Biochemist: The target is a C2 domain-containing protein from Caulochytrium protostelioides, possibly just one domain of it, and the binder is a 64-residue miniprotein.

Target: MRGVLNVKLISASGLTDSDGIGNKSDPYVRLSVDSNQYQQSTTKSGTLNPVFNETFQFFLNGDQHVLYVECKDKDLIHDDKLGKGKLDIRELFSRPGQEVDYVVELKRHIIRSGGRVNVRIQFLPQY

Starting binder: DEPKATFNLSPEGKRVVLPLVREAIELARRRGEPDNLRLLIRNYARIAGDPAGERYAREQLARQ

Backbone model:
Amino acid sequence: MRGVLNVKLISASGLTDSDGIGNKSDPYVRLSVDSNQYQQSTTKSGTLNPVFNETFQFFLNGDQHVLYVECKDKDLIHDDKLGKGKLDIRELFSRPGQEVDYVVELKRHIIRSGGRVNVRIQFLPQY
Amino acid sequence: DEPKATFNLSPEGKRVVLPLVREAIELARRRGEPDNLRLLIRNYARIAGDPAGERYAREQLARQ
């Protein structure tokens, strides 16, 4: 489905400390619909429950069916993965213009939970 | 700091996407969504990546 996908990144919660020492992370979120489009939030210092309220726009040419979400911990040397998840966005194609809230579950390793990301998404079709 | 955006669209991909962005700009203008409108205009210039796209974006900002 061709159109614009508006994604409001509201917050994340239940994030795990990347090194397990009890220090809080400096999380940011990367969002993508394909290998040609990704966007990255600001970094929120010292929290495992960041609030973003940041809006991102993705442009769909008909091939994109999934929003990919990855949360990372900003480091001076190397950023560490906190978790990744995905959301099937195809139901929005039958609800043009509607804002829908989703909770995207994150996985840190294959089966370990990495918390959740709260998003509000709207699809604006071209015809 | 500011949220970052990356667009690696082919010329064909740009031909499909840029008209979509133009229509989204008009819709945001009619709805009175100035923050959404500014972001759409900026993204148009980023996707187009040429002087014509920059001129279009500048003209759209000047209409408000």

Where do they meet?

Structural biologist: On the target's strands around Gln37 to Gln40 and Glu54 to Leu60, and on nearby loops. The binder's strand pairs with the target's backbone at Asn36, Tyr38 and Gln40, while its first two helices lie over Gln57, Phe59 and their neighbours. All structures and outcomes here are computed, with no experimental confirmation. Each design is built on, and compared with, the best so far, the incumbent.

Biochemist: What does L20I+L61A do?

Structural biologist: Predicted binding is improved, making this the incumbent. In the first helix, Ile20 keeps leucine's contacts with the target's Arg2 and Gln126 and adds Gly3. Nearby, binder Glu23 gains hydrogen bonds to the target's Gln126 and Tyr127 backbone. Position 61, in the third helix, makes no lasting contact either way, so Ile20 is the likelier cause, though it isn't isolated.

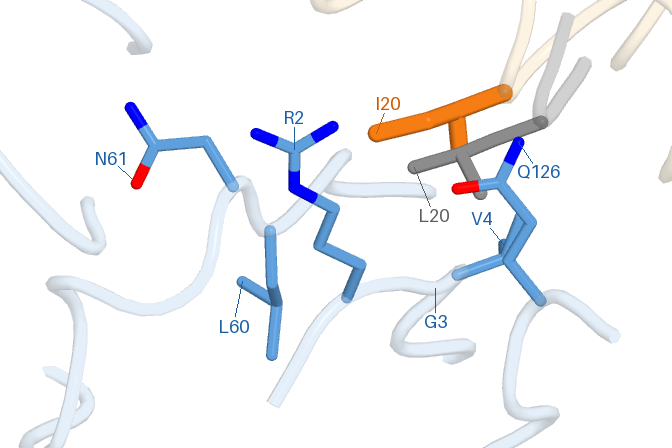
L20I beside the target's Arg2, Gly3 and Gln126, with the old side chain gray, the new one orange and target residues blue. Throughout, dashed lines are the polar contacts of just the one model drawn; some don't hold up in repeat predictions, and the text doesn't count them.

Biochemist: And V21A+N36E?

Structural biologist: That design comes out behind in the prediction. Ala21 still touches the target's Phe59, with less side chain to offer. In the second helix, Glu36 keeps the hydrogen bond to the target's Gln57 and adds one to Asn6. But the pose shifts, and the binder's N-terminus loses the target's Thr42, Thr43 and Phe56. Either substitution could be responsible.

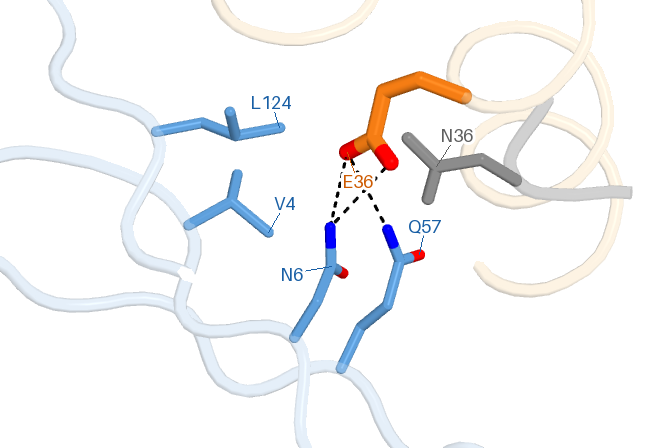
N36E among the target's Asn6, Gln57 and Leu124.

Biochemist: What about V21I?

Structural biologist: It is expected to be a stronger binder and becomes the incumbent. Like valine, isoleucine rests against the target's Phe59. Its extra carbon probably fills the space beside the ring better, even though binder Glu23 loses its hydrogen bond to the target's Gln126.

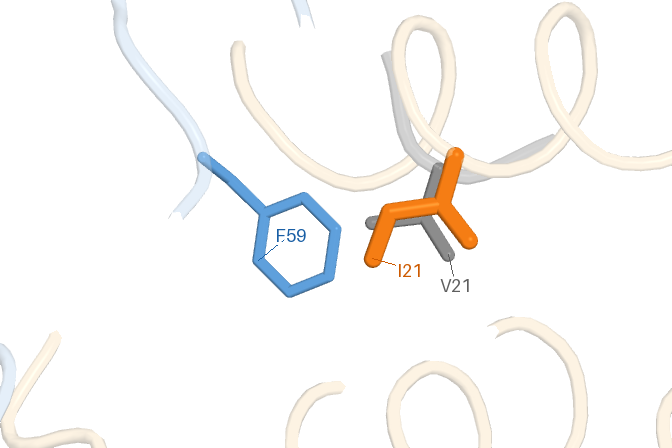
V21I next to the target's Phe59.

Biochemist: How does L40G fare?

Structural biologist: It is far less likely to bind, by the model. Leu40, in the second helix, nestles against the target's Val4, Gln57 and Phe59; with glycine, the binder cannot be placed reliably. Removing the side chain presumably leaves a hole in the hydrophobic contact, and glycine may also loosen the helix.

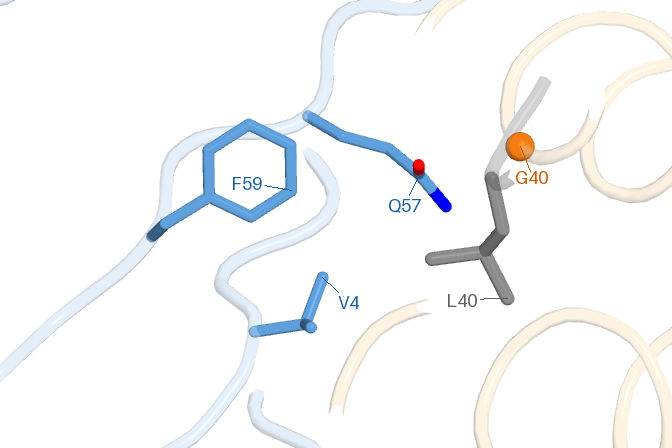
L40G facing the target's Val4, Gln57 and Phe59.

Biochemist: What happens with D1H+E2A?

Structural biologist: The modelled interface deteriorates sharply. Binder Asp1 lies against the target's Thr42 and Thr43 and hydrogen-bonds to the Thr43 backbone, whereas histidine only grazes Thr42. Position 2 has little contact before or after. Losing that anchor may matter, but two negative charges also go together.

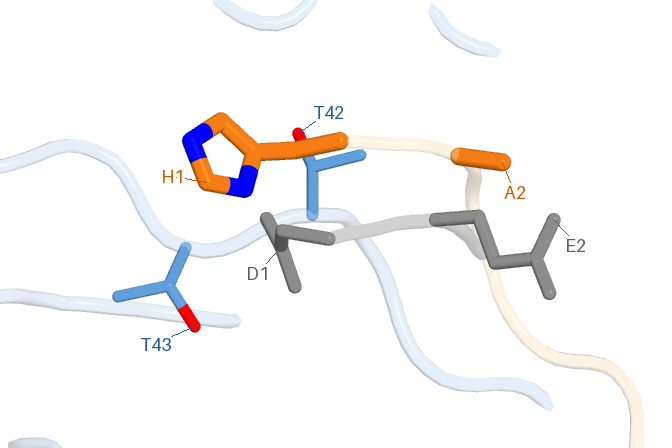
D1H+E2A near the target's Thr42 and Thr43.

Biochemist: And N43T?

Structural biologist: Predicted binding is greatly reduced. Asn43, in the second helix, hydrogen-bonds to the target's Gln57 while touching Phe59, and the threonine design has no dependable placement. Threonine is polar too, but it probably lacks the reach of the amide, and its branching suits a helix poorly.

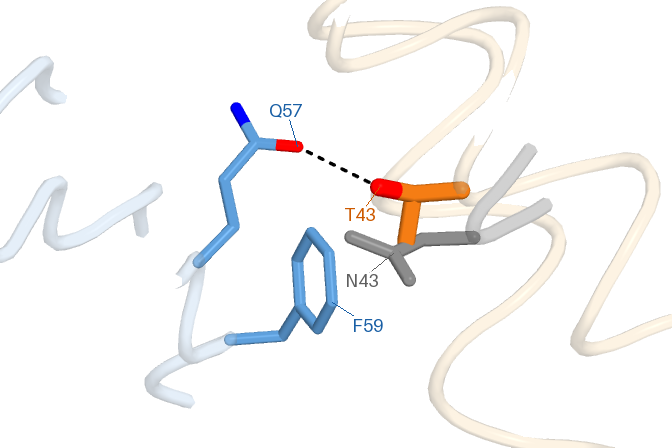
N43T beside the target's Gln57 and Phe59.

Biochemist: What does L39G+L40N give?

Structural biologist: It comes out far behind in the prediction. Between them, these leucines cover the target's Val4, Thr55, Phe56, Gln57 and Phe59, and without them the model finds no convincing pose. Stripping away that nonpolar surface is the likely cause. Since changing Leu40 alone is already costly, Leu39's share is unknown.

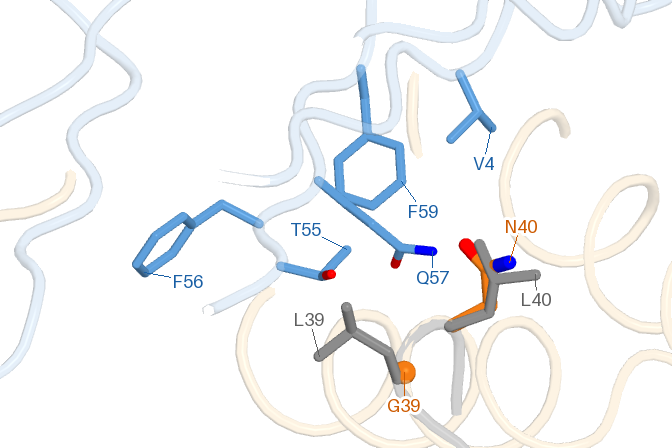
L39G+L40N laid onto the earlier design's pose, by the target's Val4, Thr55, Phe56, Gln57 and Phe59.

Biochemist: How about I21F?

Structural biologist: This is expected to be a weaker binder. Phe21 keeps the contact with the target's Phe59 and reaches Val4, but binder Asn43 loses Phe59, and binder Asn36 loses its hydrogen bond to Gln57. The ring seems too bulky, disturbing the neighbouring helix.

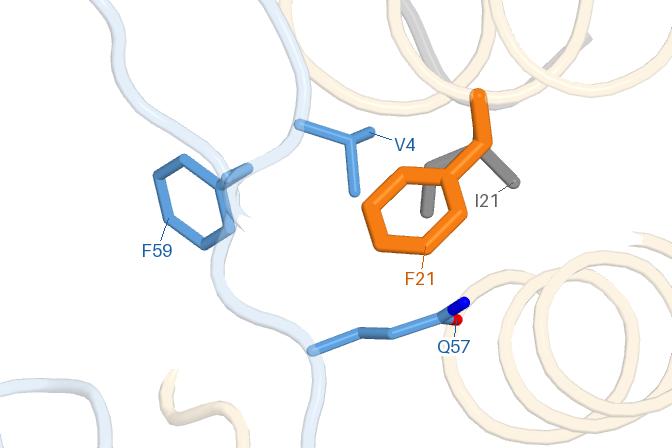
I21F among the target's Val4, Gln57 and Phe59.

Biochemist: And D1F+E23N?

Structural biologist: Predicted binding is reduced. Phe1 merely brushes the target's Thr42 and Thr43, without aspartate's hydrogen bond. Asn23 stays against the target's Gln126 and bonds to the Tyr127 backbone, while binder Ile20 loses Gln126. The N-terminal loss is a plausible cause, but isn't isolated.

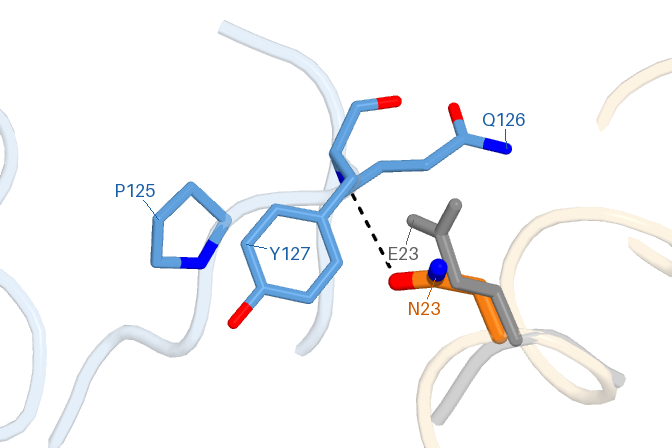
E23N near the target's Pro125, Gln126 and Tyr127.

Biochemist: What comes of F7Y+V17F?

Structural biologist: The design is much less likely to bind, by the model. On the binder's strand, Tyr7 retains the target's Gln37 and Phe59 and adds hydrogen bonds to Gln39 and the Gln57 backbone. In the first helix, Phe17 extends from Phe59 to the target's Leu60 and Asn61. Those gains don't explain the result, though crowding around Phe59 might.

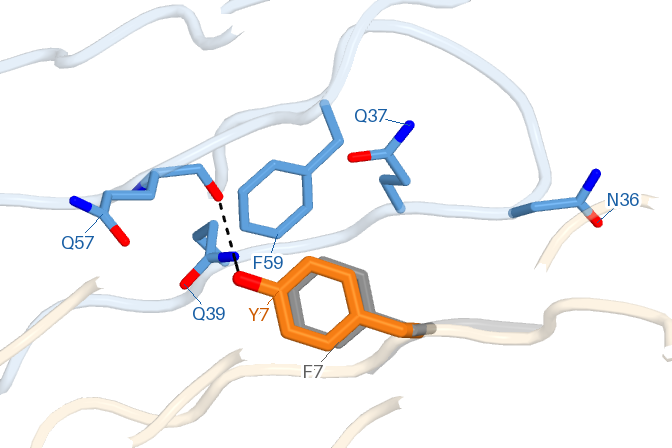
F7Y among the target's Gln37, Gln39, Gln57 and Phe59.

Biochemist: And E23I?

Structural biologist: Predicted binding is essentially unchanged, so the incumbent stays. Isoleucine leans on the target's Gln126 just as glutamate does, suggesting that the charge here matters little.

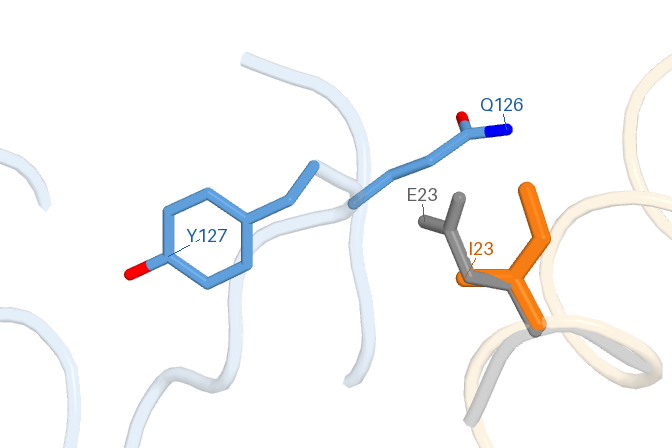
E23I by the target's Gln126 and Tyr127.

Biochemist: What does V17Y do?

Structural biologist: The modelled interface deteriorates. Valine touches the target's Phe59; tyrosine also reaches Leu60 and hydrogen-bonds to the target's Asn61 and Gln64. Again the added contacts don't account for the outcome. Both designs with a ring at 17 lose ground, so a compact side chain may fit better.

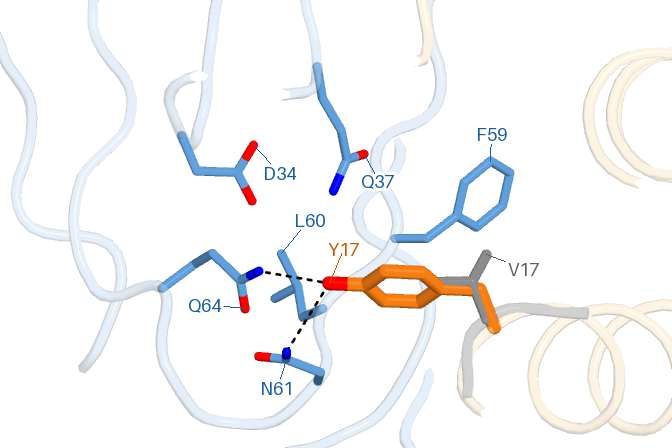
V17Y near the target's Phe59, Leu60, Asn61 and Gln64.

Biochemist: How does F7I+N36S fare?

Structural biologist: It is expected to be a much weaker binder. Phe7 sits against the target's Gln37 and Phe59, which isoleucine only skims. Ser36 lacks asparagine's hydrogen bond to the target's Gln57. Both replacements look too short, and their effects cannot be separated.

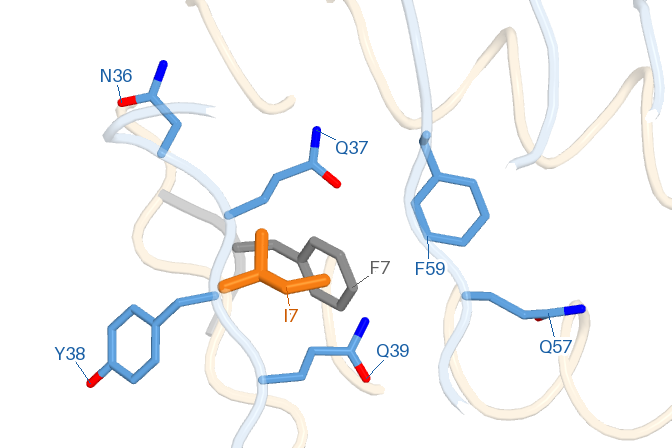
F7I facing the target's Gln37, Gln39 and Phe59.

Biochemist: What about K4P+I21R?

Structural biologist: Predicted binding is drastically reduced. Binder Lys4 pairs backbone to backbone with the target's Gln40, and Ile21 touches Phe59; after the change, no trustworthy pose emerges. Proline has no backbone NH for strand pairing, and arginine brings charge to a nonpolar contact. Either might suffice.

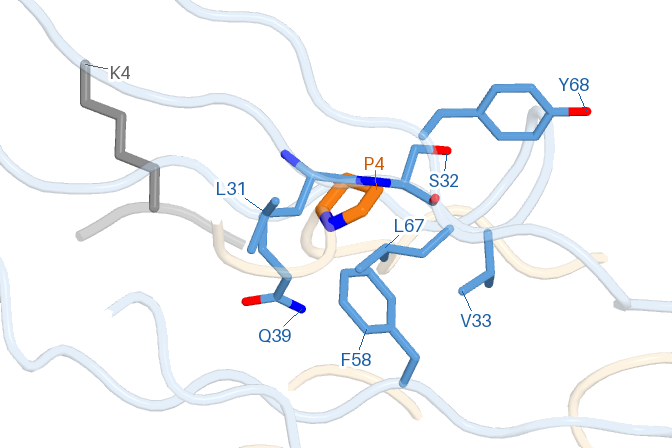
K4P laid onto the earlier design's pose, with target residues including Ser32, Val33 and Gln39.

Biochemist: And A5M+I20M?

Structural biologist: That comes out behind in the prediction. Ala5 just grazes the target's Tyr38 and Gln39, and Met5 makes no consistent contact. Met20 keeps the target's Arg2 but trades Gly3 for Phe59, Leu60 and Asn61, while binder Glu23 turns from Gln126 to a salt bridge with Arg2. Flexible methionine may seat this helix less well, though the contacts don't settle it.

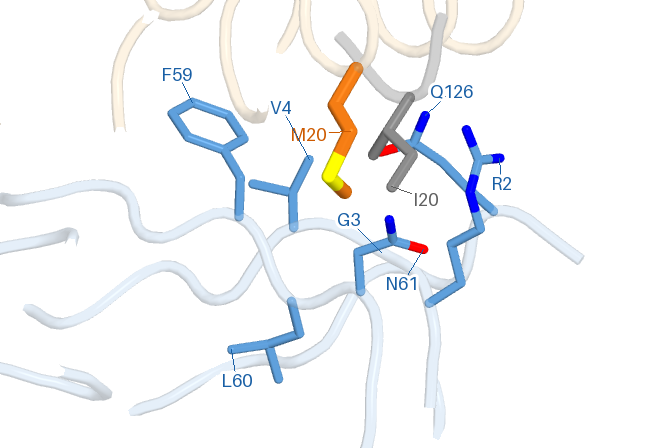
I20M among the target's Arg2, Gly3, Phe59, Leu60, Asn61 and Gln126.

Biochemist: What happens with G13E+N36Q?

Structural biologist: The design is more likely to bind, by the model, and takes over as incumbent. Gly13, in the first helix, has no stable contact, whereas glutamate hydrogen-bonds to the target's Asn36. The binder's own position 36 exchanges its bond to the target's Gln57 for bonds to Asn6 and Gln122. Glutamine's longer, neutral amide may suit that polar patch, and replacing glycine may steady the helix, but neither is tested alone.

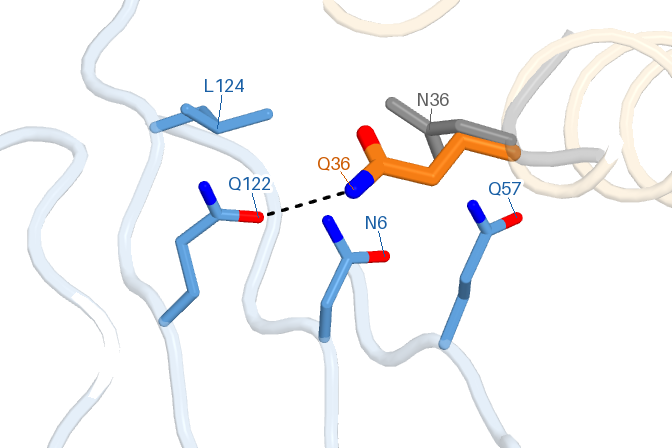
N36Q among the target's Asn6, Gln57, Gln122 and Leu124.

Biochemist: And D1T+I20L?

Structural biologist: It is expected to be a weaker binder. Thr1 keeps the hydrogen bond to the target's Thr43 backbone but loses Thr42. Leu20 touches the target's Arg2, Gly3 and Gln126, as isoleucine does, while binder Pro3 and Leu39 lose the target's Phe56. This fits a preference for Asp1, Ile20 or both.

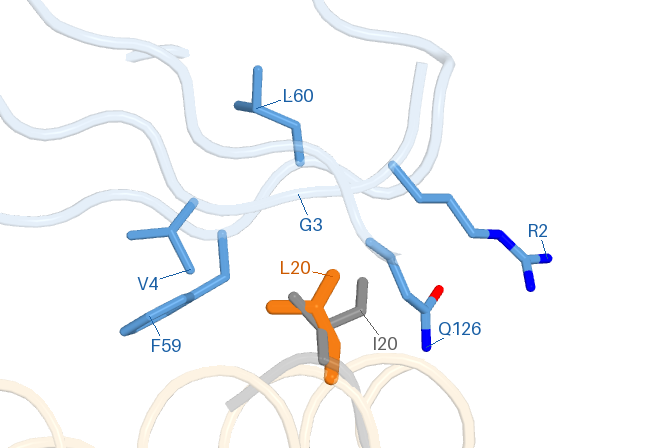
I20L beside the target's Arg2, Gly3 and Gln126.

Biochemist: What does E13L+P19S give?

Structural biologist: It comes out about level in the prediction, and the incumbent stays. Leu13 gives up the hydrogen bond to the target's Asn36 and touches Asn61 instead. Ser19 hydrogen-bonds to the target's Gln126, which proline hardly reaches. Either the changes offset each other or neither matters much.

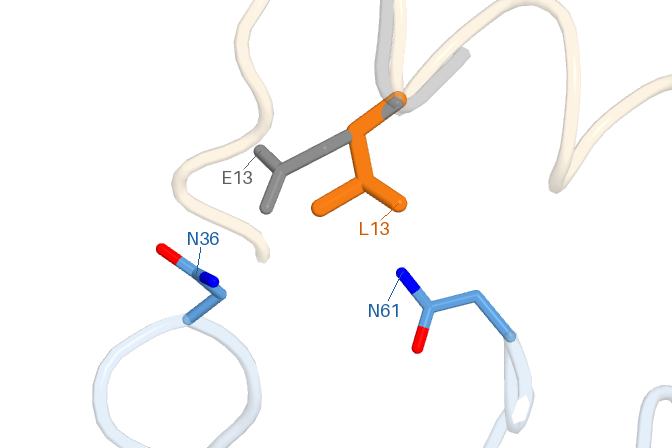
E13L near the target's Asn36 and Asn61.

Biochemist: Which design is best overall?

Structural biologist: The one carrying G13E+L20I+V21I+N36Q+L61A. It comes out far ahead of the start in the prediction, with a confidently modelled interface.

Final binder: DEPKATFNLSPEEKRVVLPIIREAIELARRRGEPDQLRLLIRNYARIAGDPAGERYAREQAARQ

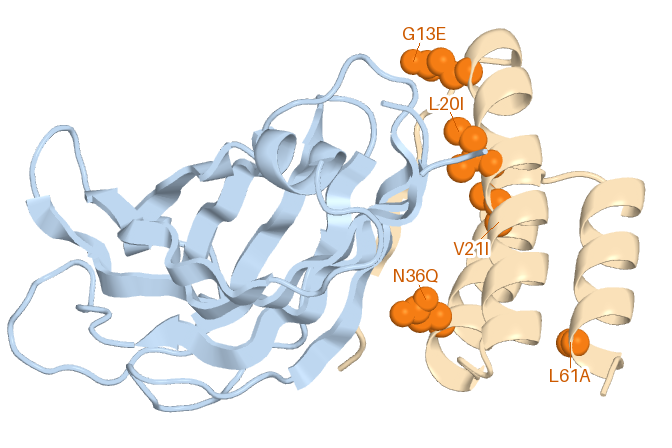
The final complex, with the target pale blue, the binder pale orange and side chains that differ from the start as orange spheres.

Biochemist: So what does this target want from a binder?

Structural biologist: The predictions favor a snug, mostly nonpolar cluster around the target's Phe59, supplied by binder Phe7, Val17, Ile21, Leu40 and Ile47, with Leu39 alongside. Asn43 adds an amide that reaches the target's Gln57. The clearest single-substitution evidence supports Leu40, Asn43, a medium aliphatic side chain at 21 and a compact one at 17.

Around that core, they favor a strand whose backbone at positions 4, 6 and 8 pairs with the target's Gln40, Tyr38 and Asn36. On evidence from paired substitutions, they also favor Asp1 by the target's Thr42 and Thr43, Ile20 by Arg2 and Gly3, and Gln36 by Asn6 and Gln122. Binder positions 13, 19 and 23 look more tolerant.

They argue against shrinking Leu40, replacing Asn43 with threonine or putting rings at 17 or 21, and less directly against changing Phe7, placing proline in the strand or putting charge at 21. Extra contacts alone are no guide: around the target's Phe59, the predictions favor side chains that fit the space over those that reach farthest.